Side-chain replacements in a nanobody designed against an IrrE N-terminal-like domain

The target is an IrrE N-terminal-like domain-containing protein.

Target sequence: MQKLMEHAALLGCRVYFLPLHEGMYGYLATGQDVVINSRLPEGFQREVLAHELGHVHYGHDLRTRHDSPRDETRADMYAARLLIEPIEYAIAESLHDGCHPSIAGELRVSRKMLKIWLQWMKGKAA

Starting nanobody (both chains are numbered sequentially, without an antibody scheme): QVQLVESGGGLVQAGGSLRLSCTASGRISLILTAAWFRQAPGKERDRVSAIFFGSGKTWYHDSVKGRFTISRDNAKNTVYLQMNSLKPEDTAVYYCAAIAETADSGGSLRTYWGQGTQVTVSS

Modelled complex:
């Protein structure tokens, strides 16, 4: 979390942890204020924060484009690149014999986030 | 290792100008965002200005808007802060910070900080 807070500060984001309704993970408020649901597990809070920071980085205006799969994909890819280090992945892959659920657990990320990162790495390989 | 190196600080009279430079040392392959921060003694570190390399958008703290200009030279991996009409309250250590990837990072996004450069504005 501390690295994500430093990243947020560089982007000019203020991060608030507030209790939100079930099913609400977080959102961008007016300006660059990021609200994260304080009721989520810490690992999921990190993923929501990293995703919202992706929206800030790309300048996505979610007020006028509520359903933008391209913008969501870019934010997810940004989050994956922020949360997963290649050397830590390589160690986790070796320890867990390529088992993705076990690798995601070792890296303290969701299986969804790991899949997104693997997709990024595949597209990057040259 | 990758480091950010600030230069251009010093002592200047009020109303004067300084130009700060921040150059990436090492193997930065892509800077995504850069910012200047400043910290006066006993104060928190504050963001002064930022630039987003993709869009070219800039941001300025209200206390420096109209006096400071952030710019970049992508070919040199360098970010500049032109500081005009300096005031004694601008006295601080100025830090360069960047969100970047290195050729060796595997595409991970990392935050890098310089060691800071002192700017002193005398009355």
């Amino acid at each position: 979390m501390q690295k994500l807070m430093e990243h947020a500060a560089l982007l000019g984001c203020r991060v608030y942890f507030l209790p939100l309704h079930e099913g609400m993970y977080g959102y961008l408020a007016t300006g660059q204020d990021v609200v994260i649901n304080s009721r989520l597990p810490e690992g999921f809070q990190r993923e929501v924060l990293a995703h919202e920071l992706g929206h800030v980085h790309y300048g996505h205006d979610l007020r006028t484009r509520h359903d933008s799969p391209r913008d969501e994909t870019r934010a997810d890819m940004y989050a994956a690149r922020l949360l997963i280090e290649p050397i830590e992945y390589a160690i986790a892959e070796s320890l867990h014999d390529g088992c993705h659920p076990s690798i995601a657990g070792e890296l303290r990320v969701s299986r969804k986030m790991l899949k997104i990162w693997l997709q990024w790495m595949k597209g990057k390989a040259a | 290792q990758v480091q950010l190196v600030e230069s251009g600080g010093g002592l200047v009279q009020a109303g004067g100008s300084l130009r700060l430079s921040c150059t990436a040392s090492g193997r930065i392959s892509l800077i995504l965002t850069a910012a200047w921060f400043r910290q006066a003694p006993g104060k928190e570190r504050d963001r002064v200005s930022a630039i987003f390399f993709g869009s070219g958008k800039t941001w300025y703290h209200d206390s420096v808007k109209g006096r400071f200009t952030i710019s970049r030279d992508n070919a040199k991996n360098t970010v500049y802060l032109q500081m005009n009409s300096l005031k004694p309250e601008d006295t601080a250590v100025y830090y360069c910070a960047a969100i970047a990837e290195t050729a060796d990072s595997g595409g991970s996004l990392r935050t890098y900080w310089g060691q800071g450069t002192q700017v002193t504005v005398s009355s």

All structures and binding outcomes described here are computed rather than measured.

1. The first variant carries S105N and L109R in CDR3, and its predicted affinity is about level with the starting design, which remains the reference. The nanobody adopts a different pose. L109 lay against target Y78 and R81, whereas R109 forms a salt bridge with target E88 but approaches the like-charged target R46. N105 loses serine's faint contact with target P86. One arrangement seems to be traded for a comparable one.

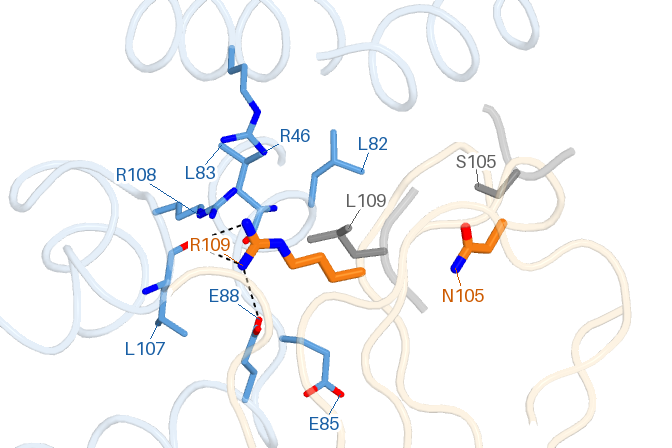
L109R and S105N near target R46, E85 and E88, the old binder overlaid on the new pose, with old side chains gray, new ones orange and target residues blue. These views use one predicted model apiece and draw its polar contacts as dashes; only those that persist from model to model count as bonds in the text.

2. Combining F52I in CDR2 with I99V and L109R in CDR3 is predicted to impair binding. The pose again shifts, with R109 beside target E88 and R46. F52 and I99, which covered target L11, give way to I52 against target L95 and V99 against target E85 and E88. Acidic neighbours are probably poor compensation for a nonpolar patch, and the reference stands.

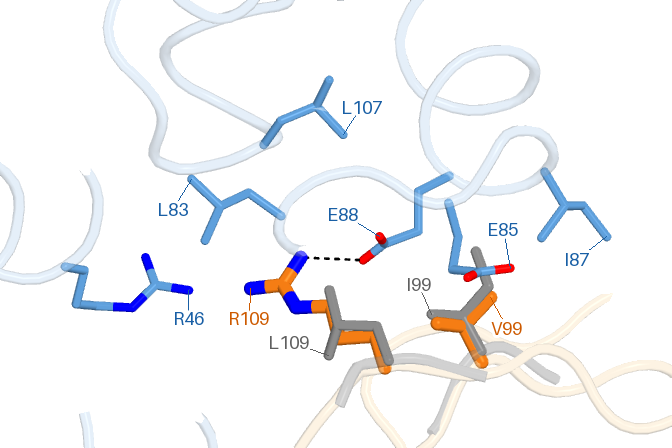
L109R and I99V near target R46, E85 and E88, with the old binder overlaid on the new pose.

3. With G107L alone, in CDR3, the modelled interface improves. Glycine offered only a backbone hydrogen bond to target R81. Leucine reaches target P86, M121 and K124, its backbone bonds to target W117, and the neighbouring G106 now bonds to target R81 and W120. A nonpolar side chain apparently fills unused space against the C-terminal helix. This variant becomes the reference.

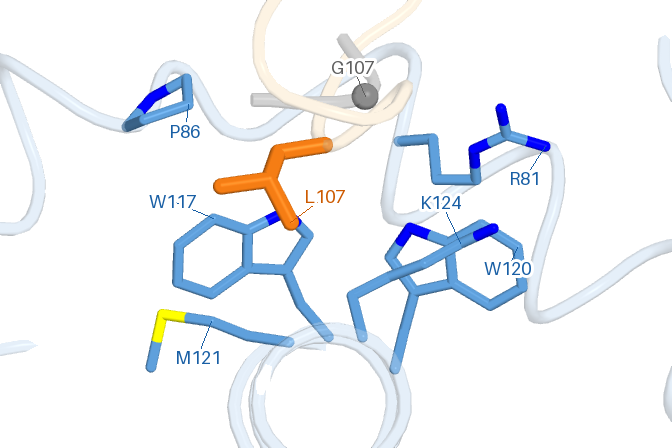
G107L among target R81, P86, W117, W120, M121 and K124.

4. Predicted affinity falls sharply with L32A in CDR1 and G106Y in CDR3, and neither is kept. No reliable placement emerges for this variant. In the reference, L32 rests on target H57 and the G106 backbone bonds to target R81 and W120. Alanine may be too short, or tyrosine too bulky for a close backbone approach.

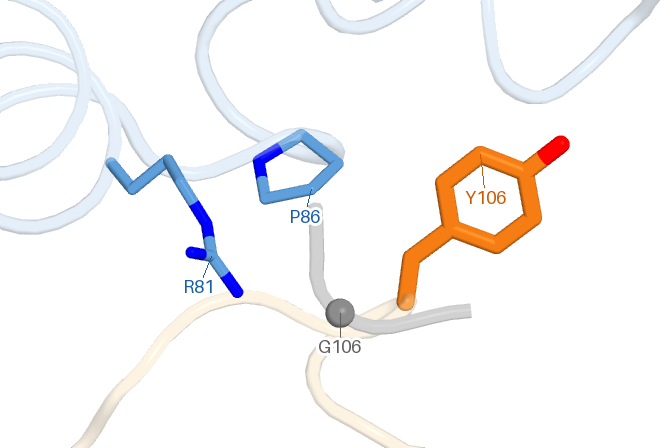
G106Y near target R81 and P86, with the variant overlaid on the earlier pose.

5. The CDR3 pair I99R and L109F comes out far behind in the prediction and is discarded. The binding mode is too uncertain to assign new contacts. I99 sat on target H7, L10 and L11, a largely nonpolar surface likely to disfavor a charge. Phenylalanine may also fit poorly where L109 met target Y78 and R81.

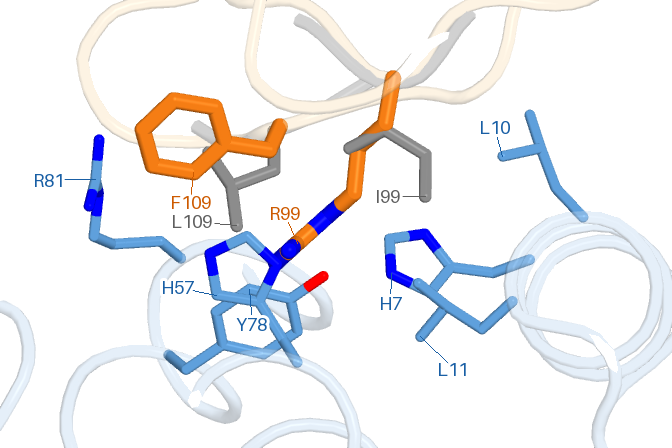
I99R and L109F near target H7, L10, L11, Y78 and R81, with the variant overlaid on the earlier pose.

6. Under A97V and R110K, both in CDR3, the modelled interface deteriorates markedly, leaving the reference unchanged. Valine touches target L10 as alanine did, and framework R47 gains contact with that leucine. K110, however, fails to keep arginine's salt bridge to target E85. The lost ion pair or crowding by the branched valine could be responsible.

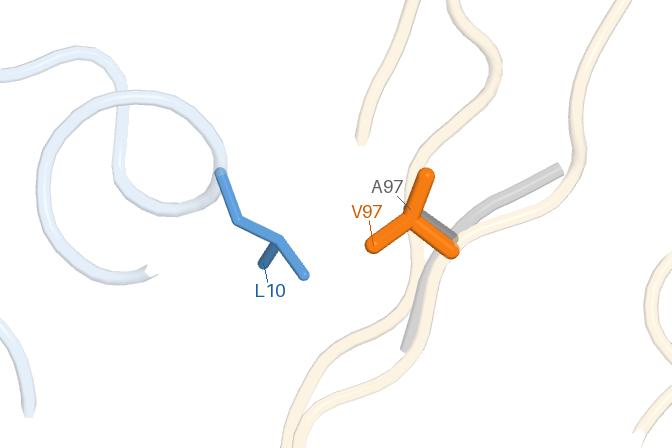
A97V beside target L10.

7. Predicted affinity rises with S55N in CDR2 and S105P in CDR3, and both are carried forward. Position 55 has no lasting target contact in either form. S105 leaned on target K124, whereas P105 meets target P86 and bonds to K124 through its backbone. Binder D104 also gains P86, and binder L107 moves from P86 toward target W120 and R81, while F52 leaves target L11. Proline may steady a useful loop shape, though it is not tested alone.

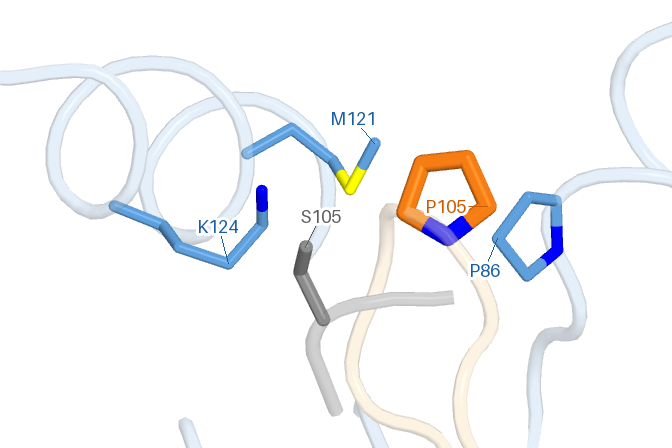
S105P near target P86, M121 and K124, with the old binder overlaid on the new pose.

8. The CDR3 replacements I99F, E101W and G106R are together predicted to impair binding severely and are dropped. The complex cannot be modelled with confidence. The variant enlarges the residue covering target H7, L10 and L11, removes the acid paired with target R81, and adds a long cation where the backbone bonded to target W120. Any of these could account for the loss.

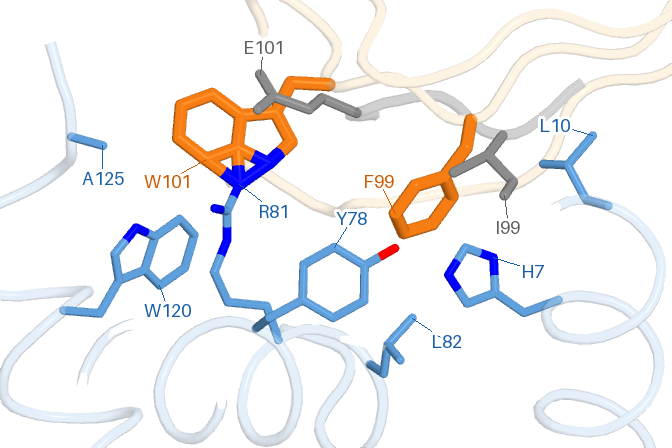
I99F and E101W near target H7, L10, Y78 and R81.

9. With F52L in CDR2 and S108E in CDR3, predicted affinity decreases steeply, so the reference is retained. Position 52 holds no persistent contact before or after. S108 only grazed target R81, I84, E85 and P86, but E108 presses against P86 and the like-charged E85. Binder D104 and P105 lose target P86, and G106 loses its bond to target W120, suggesting that repulsion unsettles the loop.

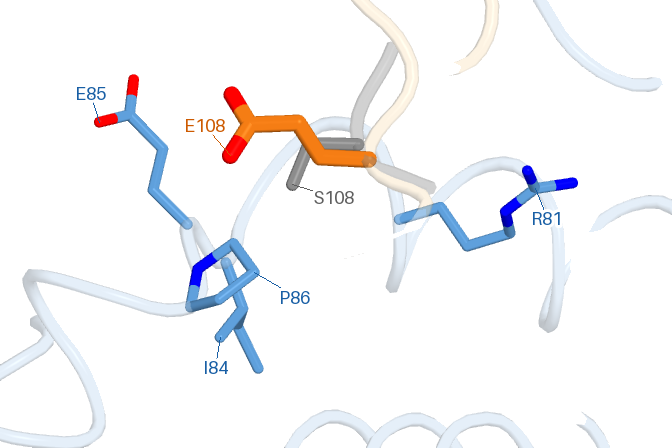
S108E beside target R81, I84, E85 and P86.

10. A variant with L30S in CDR1 and R110K and T111L in CDR3 comes out ahead in the prediction and becomes the reference. Position 30 stays clear of the target. T111 hydrogen-bonded to target H7, while L111 spreads across target E6, H7 and L10. Binder T33 and R47 gain contacts on that helix, although A97 loses one. K110 lies along target E85 and preserves the salt bridge, so lysine itself need not explain the result of variant 6. Wider nonpolar coverage is a plausible, though not isolated, source of the gain.

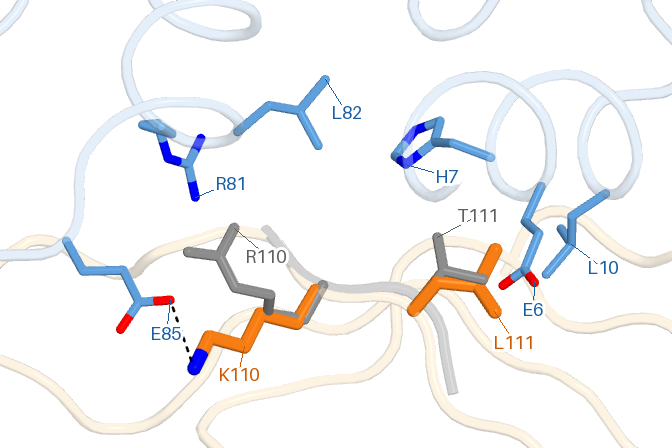
T111L and R110K with target E6, H7, L10 and E85.

11. The modelled interface deteriorates greatly with K110R and L111Q in CDR3, and neither is adopted. Arginine still pairs with target E85. Glutamine hydrogen-bonds to target H7 and the backbone of target K3 but gives up leucine's contacts with E6 and L10. Binder T33, A35 and R47 also lose packing on target L10 or L11, despite gains by A97 and L107. Polar bonds seem a poor substitute for covering this patch.

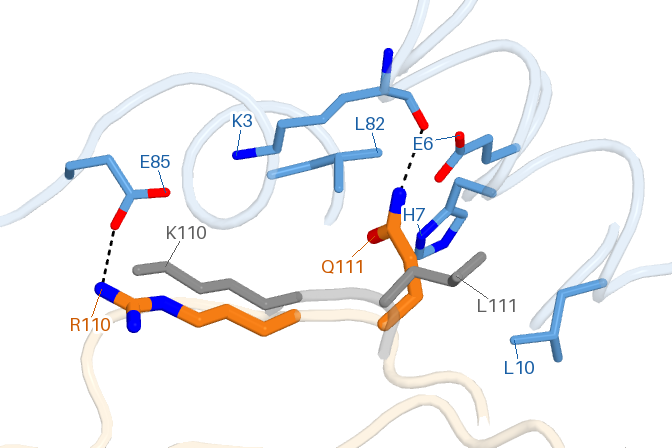
L111Q and K110R with target K3, E6, H7, L10 and E85.

12. Introducing E101V and D104N into CDR3 causes a large fall in predicted affinity, and the reference stands. E101 formed a salt bridge with target R81, which valine merely brushes, and N104 does not keep aspartate's contact with target P86. The loss of charge pairing is a likely contributor, but both acids are removed at once.

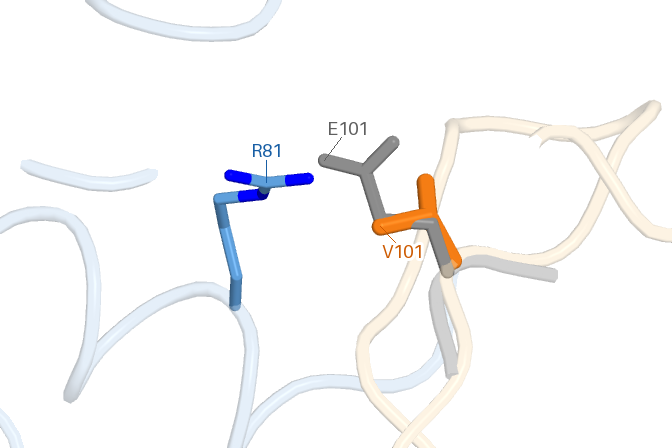
E101V beside target R81.

13. The single CDR3 replacement D104E comes out behind in the prediction and is not retained. The longer glutamate no longer rests on target P86, and framework R47 loses packing on target L10. Since the charge is unchanged, the fit of aspartate's shorter side chain appears to matter.

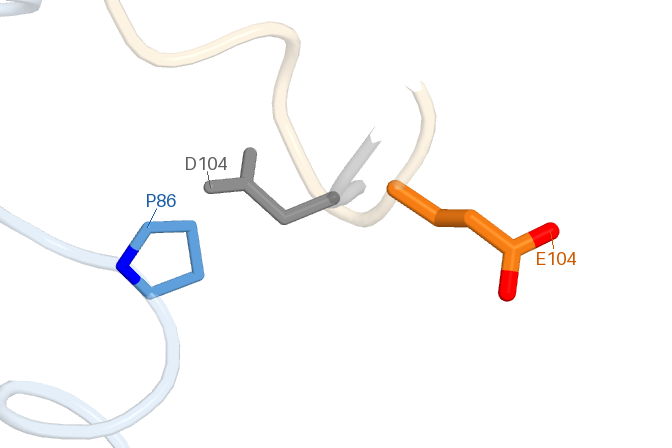
D104E beside target P86.

14. Predicted affinity falls heavily when L107G accompanies S108E in CDR3, and both are rejected. Glycine keeps the backbone bond to target R81 but vacates target W120 and K124. E108 again sits near target E85, and binder L109 loses its backbone bond to R81. A new salt bridge from E101 to target K124 evidently does not compensate. The result agrees with variants 3 and 9.

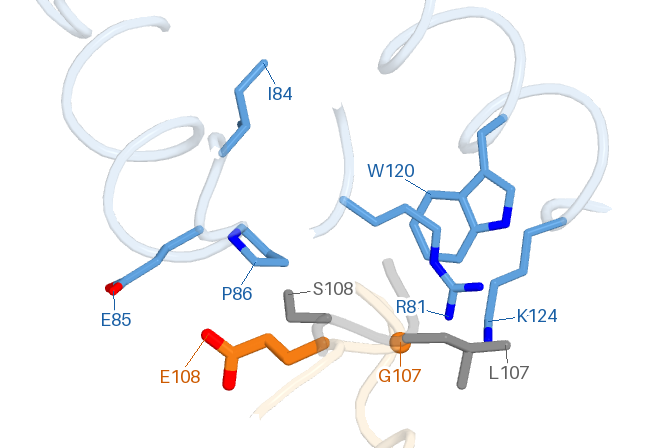
L107G and S108E among target R81, E85, P86, W120 and K124.

15. K110G with L111P, in CDR3, is predicted to impair binding substantially and is not kept. Glycine forfeits the salt bridge to target E85, and proline retains target E6 and H7 but not L10. Binder A35, D104 and G106 also lose contacts, suggesting that the altered backbone disturbs more than its own site.

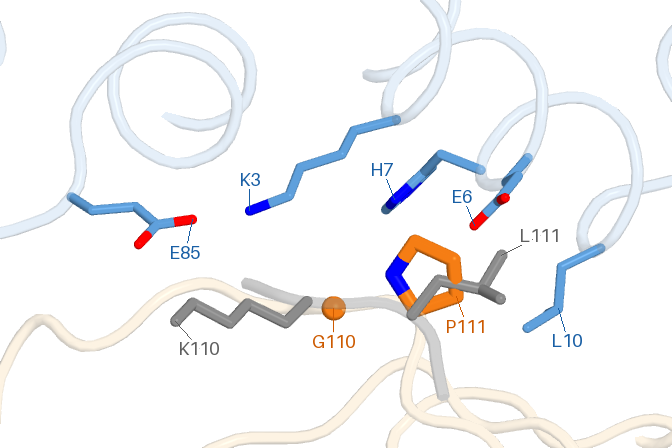
L111P and K110G with target E6, H7, L10 and E85.

The best design overall is variant 10, which carries L30S, S55N, S105P, G107L, R110K and T111L. It is far ahead of the start in the prediction, and its interface is modelled with confidence.

Final sequence: QVQLVESGGGLVQAGGSLRLSCTASGRISSILTAAWFRQAPGKERDRVSAIFFGNGKTWYHDSVKGRFTISRDNAKNTVYLQMNSLKPEDTAVYYCAAIAETADPGLSLKLYWGQGTQVTVSS

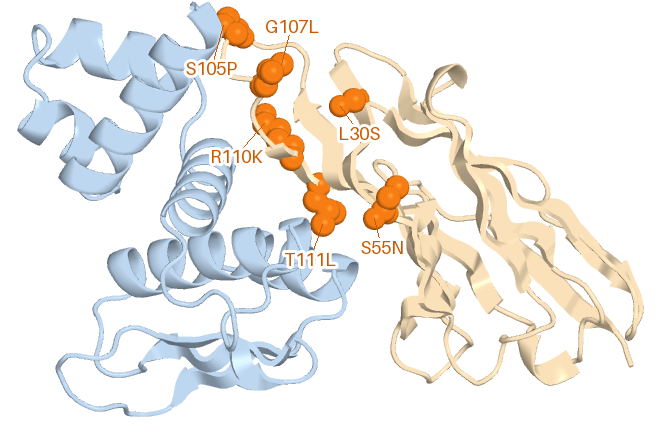
The whole final complex, with the target pale blue, the binder pale orange and side chains that differ from the start as orange spheres.

The predictions favor nonpolar coverage of the target's N-terminal helix around H7, L10 and L11, supplied by binder T33, A35, F37, I99 and L111. Framework R47 and W113 add hydrogen bonds to the target L10 backbone and to E6, while binder L32 and F52 rest on target H57. Further along CDR3, the preferred arrangement places leucine at 107 against target W120 and K124, and leucine at 109 against target Y78, R81 and L82. Aspartate at 104 and proline at 105 meet target P86, followed by glycine at 106. Complementary charges complete the interface, with an acid at 101 for target R81 and a base at 110 for target E85.

The predictions disfavor a longer acid at 104. On the evidence of combined replacements, they also argue against an acid at 108, charge or aromatic bulk at 99, large side chains at 106, glutamine or proline at 111, and removal of either salt bridge.